Scientist: The target is a 14.7 kDa ribonuclease H-like protein from Jeotgalibaca, possibly just one domain of it: MIRVFIDGAANPKKQQSGIGAVLIDNGQQLQLSKSLTDYYDNHETELIALQYVLDYLLESNKQDELIFCHSDSKMLVDAVNKRYSRKENHMKHLNLILTSLKKFSQFYLKWVPERDNRGADQLARVALNK

The starting design is a 76-residue minibinder: NNNSGMSSAEARARIRILRRIIRAIEKIAVTLAKLLKKYAGNSRIKRILRRLILSLWDLLDEPDRMIREAEDAMQQ

This is the structural model for those sequences.
Amino acid sequence: MIRVFIDGAANPKKQQSGIGAVLIDNGQQLQLSKSLTDYYDNHETELIALQYVLDYLLESNKQDELIFCHSDSKMLVDAVNKRYSRKENHMKHLNLILTSLKKFSQFYLKWVPERDNRGADQLARVALNK
Amino acid sequence: NNNSGMSSAEARARIRILRRIIRAIEKIAVTLAKLLKKYAGNSRIKRILRRLILSLWDLLDEPDRMIREAEDAMQQ
């Protein structure tokens, strides 16, 4: 099984966006940090962070694993659970996420407080400076 | 009697125990996930197994928090 922590980050002044993730696979930790080519706001970066991890897991042939994914974004968790978002730019990202999630056997997502997501937060912030 | 609570040696020992607890919970969750696939044709069994899997996931929150607290104590 794989435990996943995701976070996004944005700097409007520098027009920079990034994402971070921590994946724990059988006690082995993998750290992902990615600077995004385009600028996205904080909410959009949360959606992009989830999509990035889903793509990584699919490319790694991990879609049949039990996956527990954690996010400190209530917007992200709510949107995925409801399969809907009011904002058009969020719904565009969400549609890609929902399409990818159909390929996963047992993927679960829950909200965690920011203090429980510090590793992913730091990785997303490091990506802003790349 | 400790002024600051926990020594670095005590913190490392606690982290080792907590990681063993986490691995045990994870192994149980994987076993339930395999059973969920085996009983995919039975909606009642699937619902029970899914609820048990989610309950095991919630049990990981406290060991994870305790590890972070022990790690923070070693950095001070």

Where do they meet?

Colleague: Two binder helices lie across the target's strands, covering Phe68 and Tyr108 along with the loop residues Met1 and Leu66. Around these, the binder forms salt bridges to the target's Arg3, Lys110, Asp116 and Arg118. Every structure and outcome here is computed, and none is measured.

Scientist: What happens when the binder's alanine 70 changes to leucine?

Colleague: The mutation is predicted to be neutral. Position 70, in the second helix, has no lasting contact with the target as either residue, so the starting design remains the current lead.

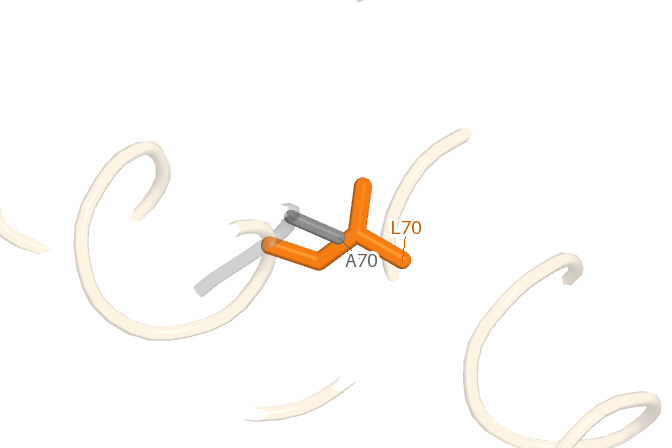
Alanine 70 to leucine, with no target residue near enough to draw; close-ups show old side chains in gray, new ones in orange and target residues in blue. These views use one predicted model apiece and draw its polar contacts as dashes; the description keeps to bonds found in a majority of the models.

Scientist: What about leucine 36 to lysine with arginine 50 to lysine?

Colleague: That variant is a better predicted binder and becomes the current lead. In the first helix, Leu36 rests against the target's Gln106, whereas Lys36 only grazes Gln106 and Tyr108. In the second, position 50 lies against Tyr108 either way. Lysine may suit a partly exposed edge better than leucine, but the contacts don't explain the gain, and neither mutation can be credited alone.

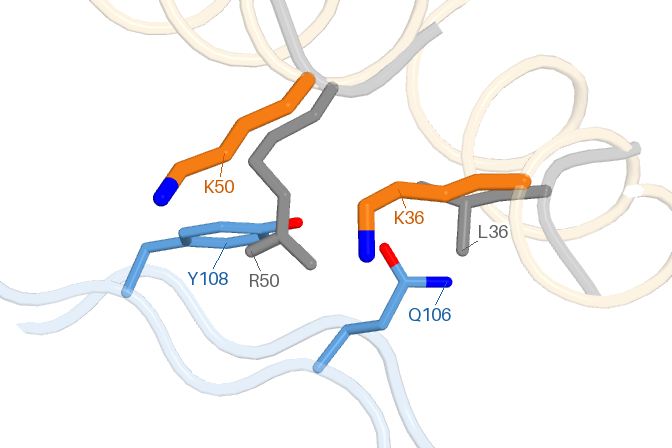
Leucine 36 to lysine and arginine 50 to lysine, with the target's Gln106 and Tyr108.

Scientist: And alanine 29 to proline with lysine 36 to proline?

Colleague: This is a large predicted loss. Ala29, in the first helix, sits against the target's Phe68, while Pro29 merely brushes Met1, Leu66 and Phe68. Pro36 is out of contact. The binder's Ala33 also loses its fit against Leu66, and its Leu60 against Phe68. Proline cannot donate a backbone hydrogen bond, so two of them plausibly distort this helix.

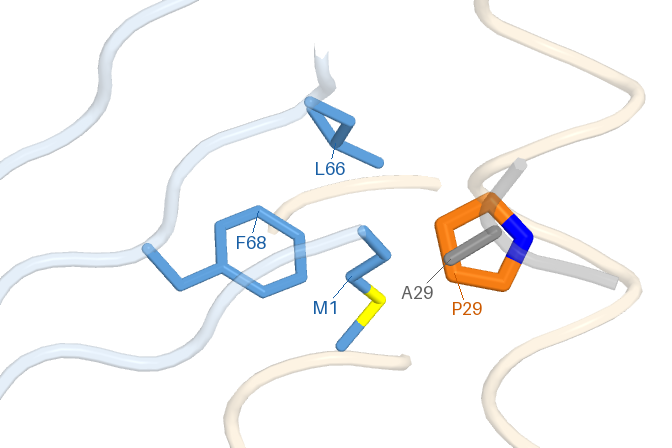
Alanine 29 to proline, with the target's Met1, Leu66 and Phe68.

Scientist: How does alanine 29 to leucine fare with aspartate 61 to leucine?

Colleague: The pair is predicted to destabilize the complex severely. Leu29 touches the target's Met1 as well as Phe68. In the second helix, Leu61 lies against Lys110 and Val112 but gives up the aspartate's salt bridge to Lys110. The binder's Ile53 gains contact with Tyr108, while its Leu60 loses Phe68. Crowding at 29, the missing charge at 61, or both could be responsible.

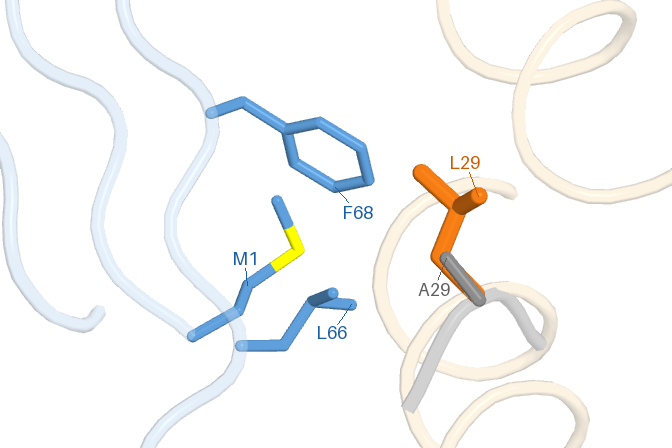
Alanine 29 to leucine, with the target's Met1, Leu66 and Phe68.

Scientist: What does alanine 29 to glycine do by itself?

Colleague: It is predicted to diminish binding. Gly29 loses the contact with the target's Phe68 and only skims Leu66, although the binder's Ile53 picks up Tyr108. Alanine's methyl group probably fills a small space against the aromatic ring, and it also favors a helix more than glycine does.

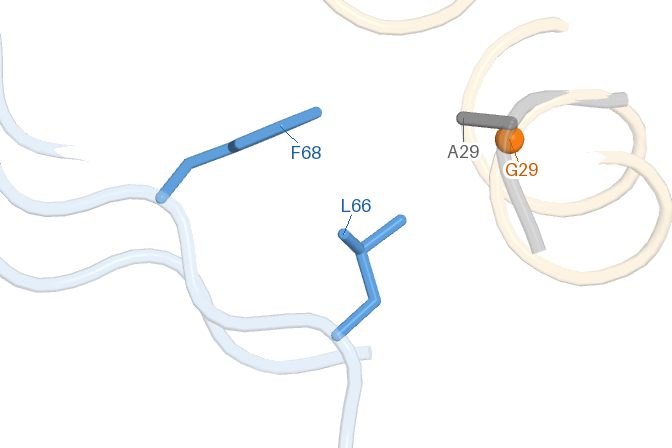
Alanine 29 to glycine, with the target's Leu66 and Phe68.

Scientist: Does lysine 37 to arginine make a difference?

Colleague: Predicted binding is essentially unchanged. Lys37, in the first helix, donates a hydrogen bond to the backbone of the target's Asp64. Arg37 makes only glancing contact with Asp64, Ser105 and Gln106, so that particular bond seems dispensable. The current lead keeps lysine.

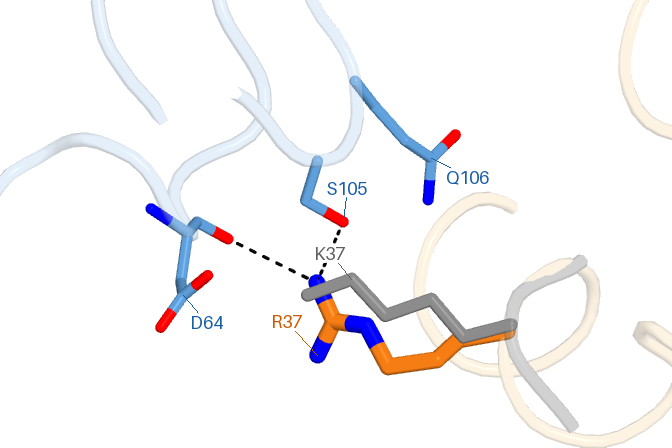
Lysine 37 to arginine, with the target's Asp64, Ser105 and Gln106.

Scientist: Suppose we change arginine 68 to proline?

Colleague: The prediction is neutral, so arginine stays. The binder's Arg68 forms a salt bridge with the target's Asp116 but also sits near the like-charged Arg118, and Pro68 has neither interaction. Attraction and repulsion may roughly cancel. A proline this late in the second helix may also spare the main interface.

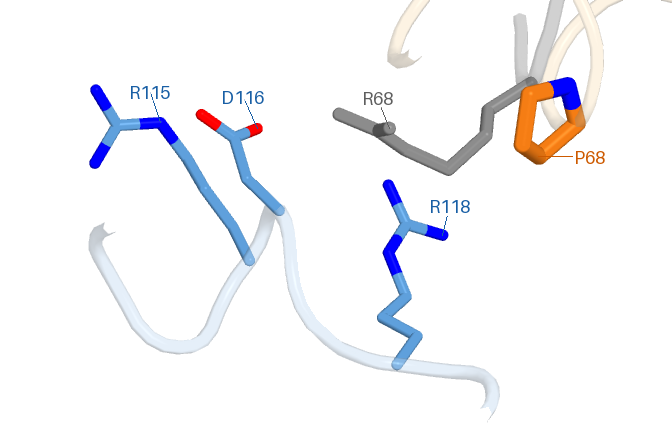
Arginine 68 to proline, with the target's Arg115, Asp116 and Arg118.

Scientist: And lysine 50 to glutamine?

Colleague: There is no clear predicted gain or loss, and the current lead stands. Gln50 lies against the target's Tyr108 as lysine does. That tyrosine also gains a hydrogen bond from the binder's Lys36 and a contact with its Ile53, without evident benefit. Position 50 apparently needs no positive charge to cover the ring.

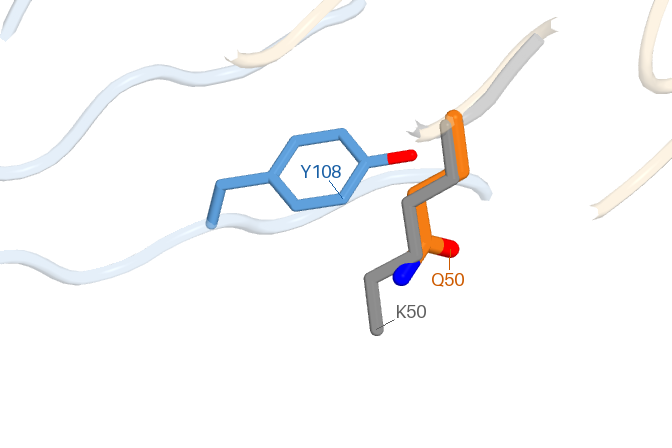
Lysine 50 to glutamine, with the target's Tyr108.

Scientist: What comes of leucine 59 to alanine with alanine 70 to leucine?

Colleague: Together they are predicted to be neutral and are not kept. Neither of these second-helix positions engages the target, before or after. The binder's neighboring Leu60 gains contact with the target's Arg3, to no apparent effect.

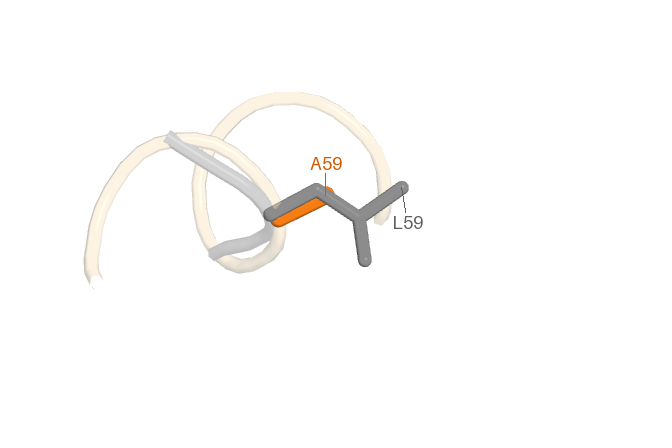
Leucine 59 to alanine, with no target residue near enough to draw.

Scientist: How about tryptophan 57 to arginine?

Colleague: That mutation is predicted to boost binding, and the variant becomes the current lead. Trp57, in the second helix, spreads over the target's Phe68, Cys69, His70, Tyr108, Leu109 and Lys110, and hydrogen bonds to His70. Arg57 keeps only Phe68 and Lys110, and brings its positive charge near that lysine. Elsewhere, the binder's Ile53 gains Tyr108 and its Arg68 settles against Arg118.

Scientist: Why would fewer contacts help?

Colleague: The contacts alone don't say. Perhaps a slender, flexible chain lets the helix seat better than a rigid ring does, while the binder's Asp58 and Asp61 offset the charge. Ile53 also reaches Tyr108 in poorer variants, so that contact is not a sufficient explanation.

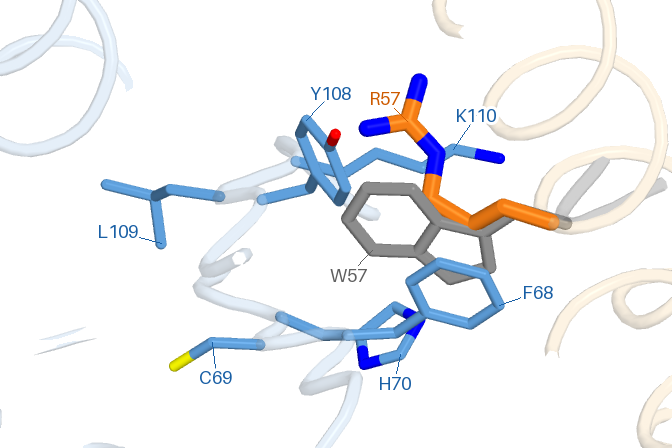
Tryptophan 57 to arginine, with the target's Phe68, Cys69, His70, Tyr108, Leu109 and Lys110.

Scientist: What about arginine 68 to glutamine with alanine 70 to leucine?

Colleague: Predicted binding stays level with the current lead, which is retained. Gln68 still lies against the target's Arg118, shedding both the repulsion from it and the salt bridge to Asp116. That may be an even trade. Leu70 again has no target partner.

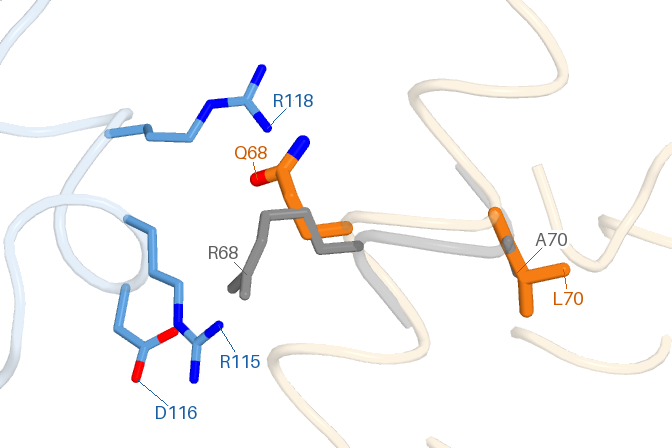
Arginine 68 to glutamine and alanine 70 to leucine, with the target's Arg115, Asp116 and Arg118.

Scientist: And isoleucine 21 to glutamate with arginine 68 to glutamine?

Colleague: This pair is also predicted to be neutral and is set aside. Position 21, in the first helix, stays clear of the target whether hydrophobic or charged. Gln68 keeps the target's Arg118 and gives up Asp116, as before.

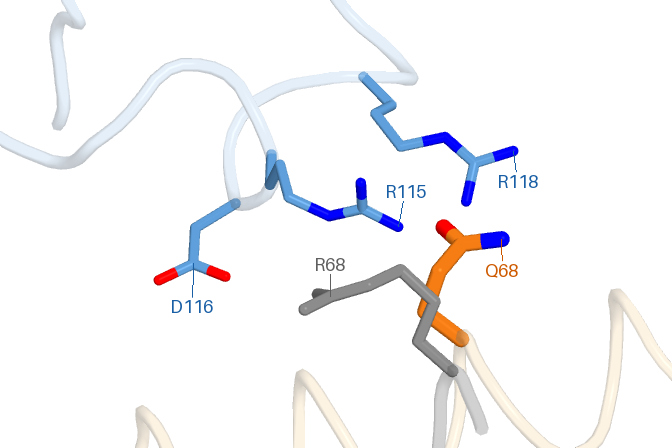
Arginine 68 to glutamine, with the target's Arg115, Asp116 and Arg118.

Scientist: What is the effect of alanine 11 to isoleucine?

Colleague: The variant is neither a better nor a poorer predicted binder, so alanine stays. Position 11 lies early in the first helix, where even the larger side chain finds no consistent contact with the target.

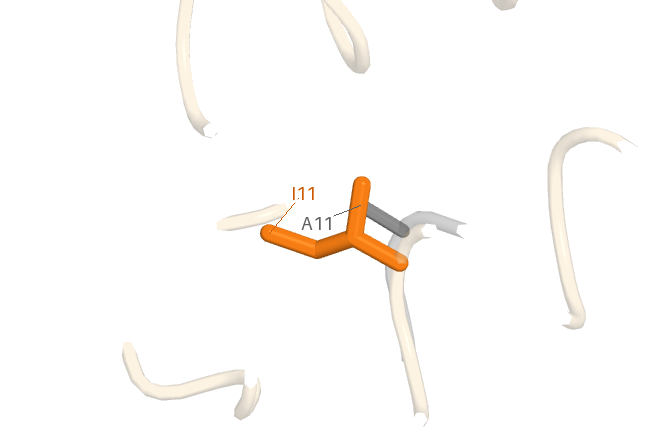
Alanine 11 to isoleucine, with no target residue near enough to draw.

Scientist: How does glutamate 26 to lysine do with isoleucine 53 to valine?

Colleague: The combination is predicted to be deleterious. In the first helix, Lys26 keeps the glutamate's contact with the target's Met1 but places a positive charge near Arg3. In the second, Val53 retains Phe68 and Tyr108 and adds Leu66, though it is smaller and may fill the space less well. Repulsion is a plausible cause, but the two effects can't be separated.

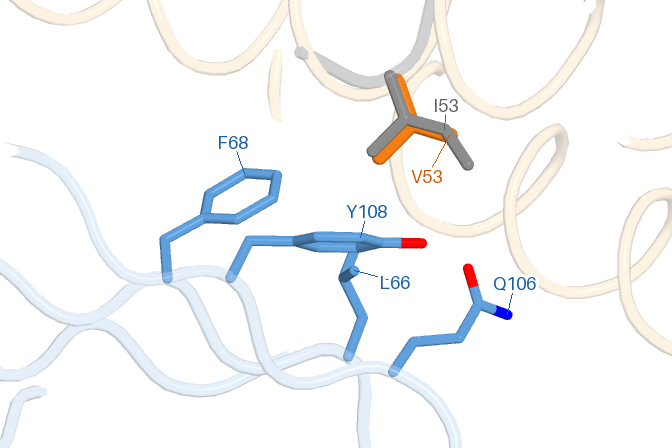
Isoleucine 53 to valine, with the target's Leu66, Phe68, Gln106 and Tyr108.

Scientist: What of isoleucine 48 to arginine with arginine 68 to glutamine?

Colleague: They are predicted to leave binding about where it is, and the current lead holds. Position 48, in the second helix, doesn't engage the target as either residue. Gln68 again touches the target's Arg118 without the bridge to Asp116.

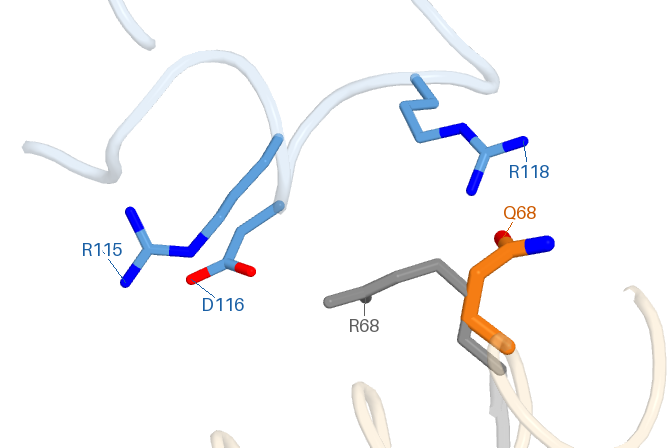
Arginine 68 to glutamine, with the target's Arg115, Asp116 and Arg118.

Scientist: And tyrosine 39 to asparagine with arginine 68 to glutamine?

Colleague: The predicted effect is neutral, so neither is carried forward. Position 39, in the first helix, has no persistent target contact with or without its ring. Gln68 makes the same exchange of charged interactions for a simple contact with the target's Arg118.

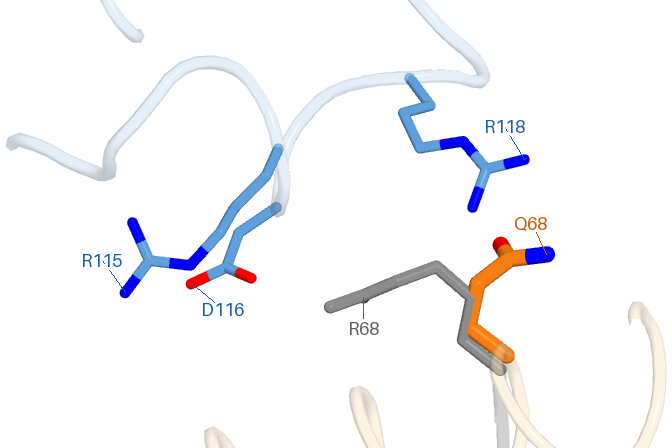
Arginine 68 to glutamine, with the target's Arg115, Asp116 and Arg118.

Scientist: Which design comes out best overall?

Colleague: The one carrying leucine 36 to lysine, arginine 50 to lysine and tryptophan 57 to arginine. It is a better predicted binder than the start, with a confidently modelled interface: NNNSGMSSAEARARIRILRRIIRAIEKIAVTLAKLKKKYAGNSRIKRILKRLILSLRDLLDEPDRMIREAEDAMQQ

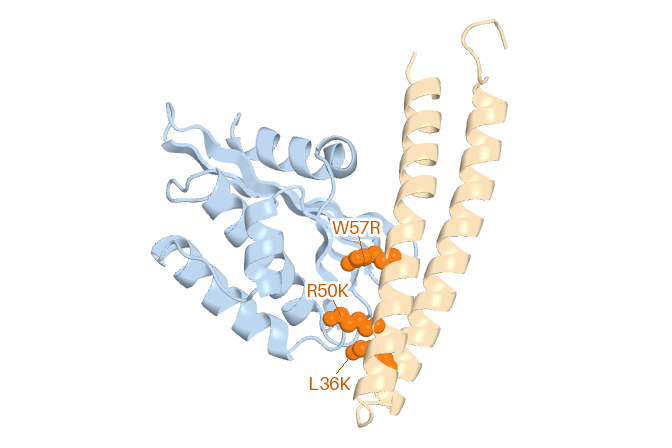
The whole final complex, with the target in pale blue, the binder in pale orange and the side chains that differ from the start as orange spheres.

Scientist: So what does this target want from a binder?

Colleague: The predictions favor close nonpolar cover of the target's Met1, Leu66, Phe68 and Tyr108, supplied by the binder's Ala29, Val30, Ala33, Ile53, Leu54 and Leu60. Alanine fares best of the residues tried at 29. Arginine is preferred to tryptophan at 57, and lysines at 36 and 50 are favored as a pair, with glutamine doing about as well at 50.

Around that core, the best model has the binder's Asp58 and Asp61 facing the target's Lys110, its Asp64 facing Arg3, its Asp72 facing Arg118 and its Arg65 facing Asp116, though none of these bridges is tested alone. Binder positions 37 and 68 tolerate the substitutions tried, and mutations away from the interface offer no predicted gain.

The predictions argue against glycine at 29 and against three pairings: prolines at 29 and 36, leucines at 29 and 61, and lysine at 26 with valine at 53.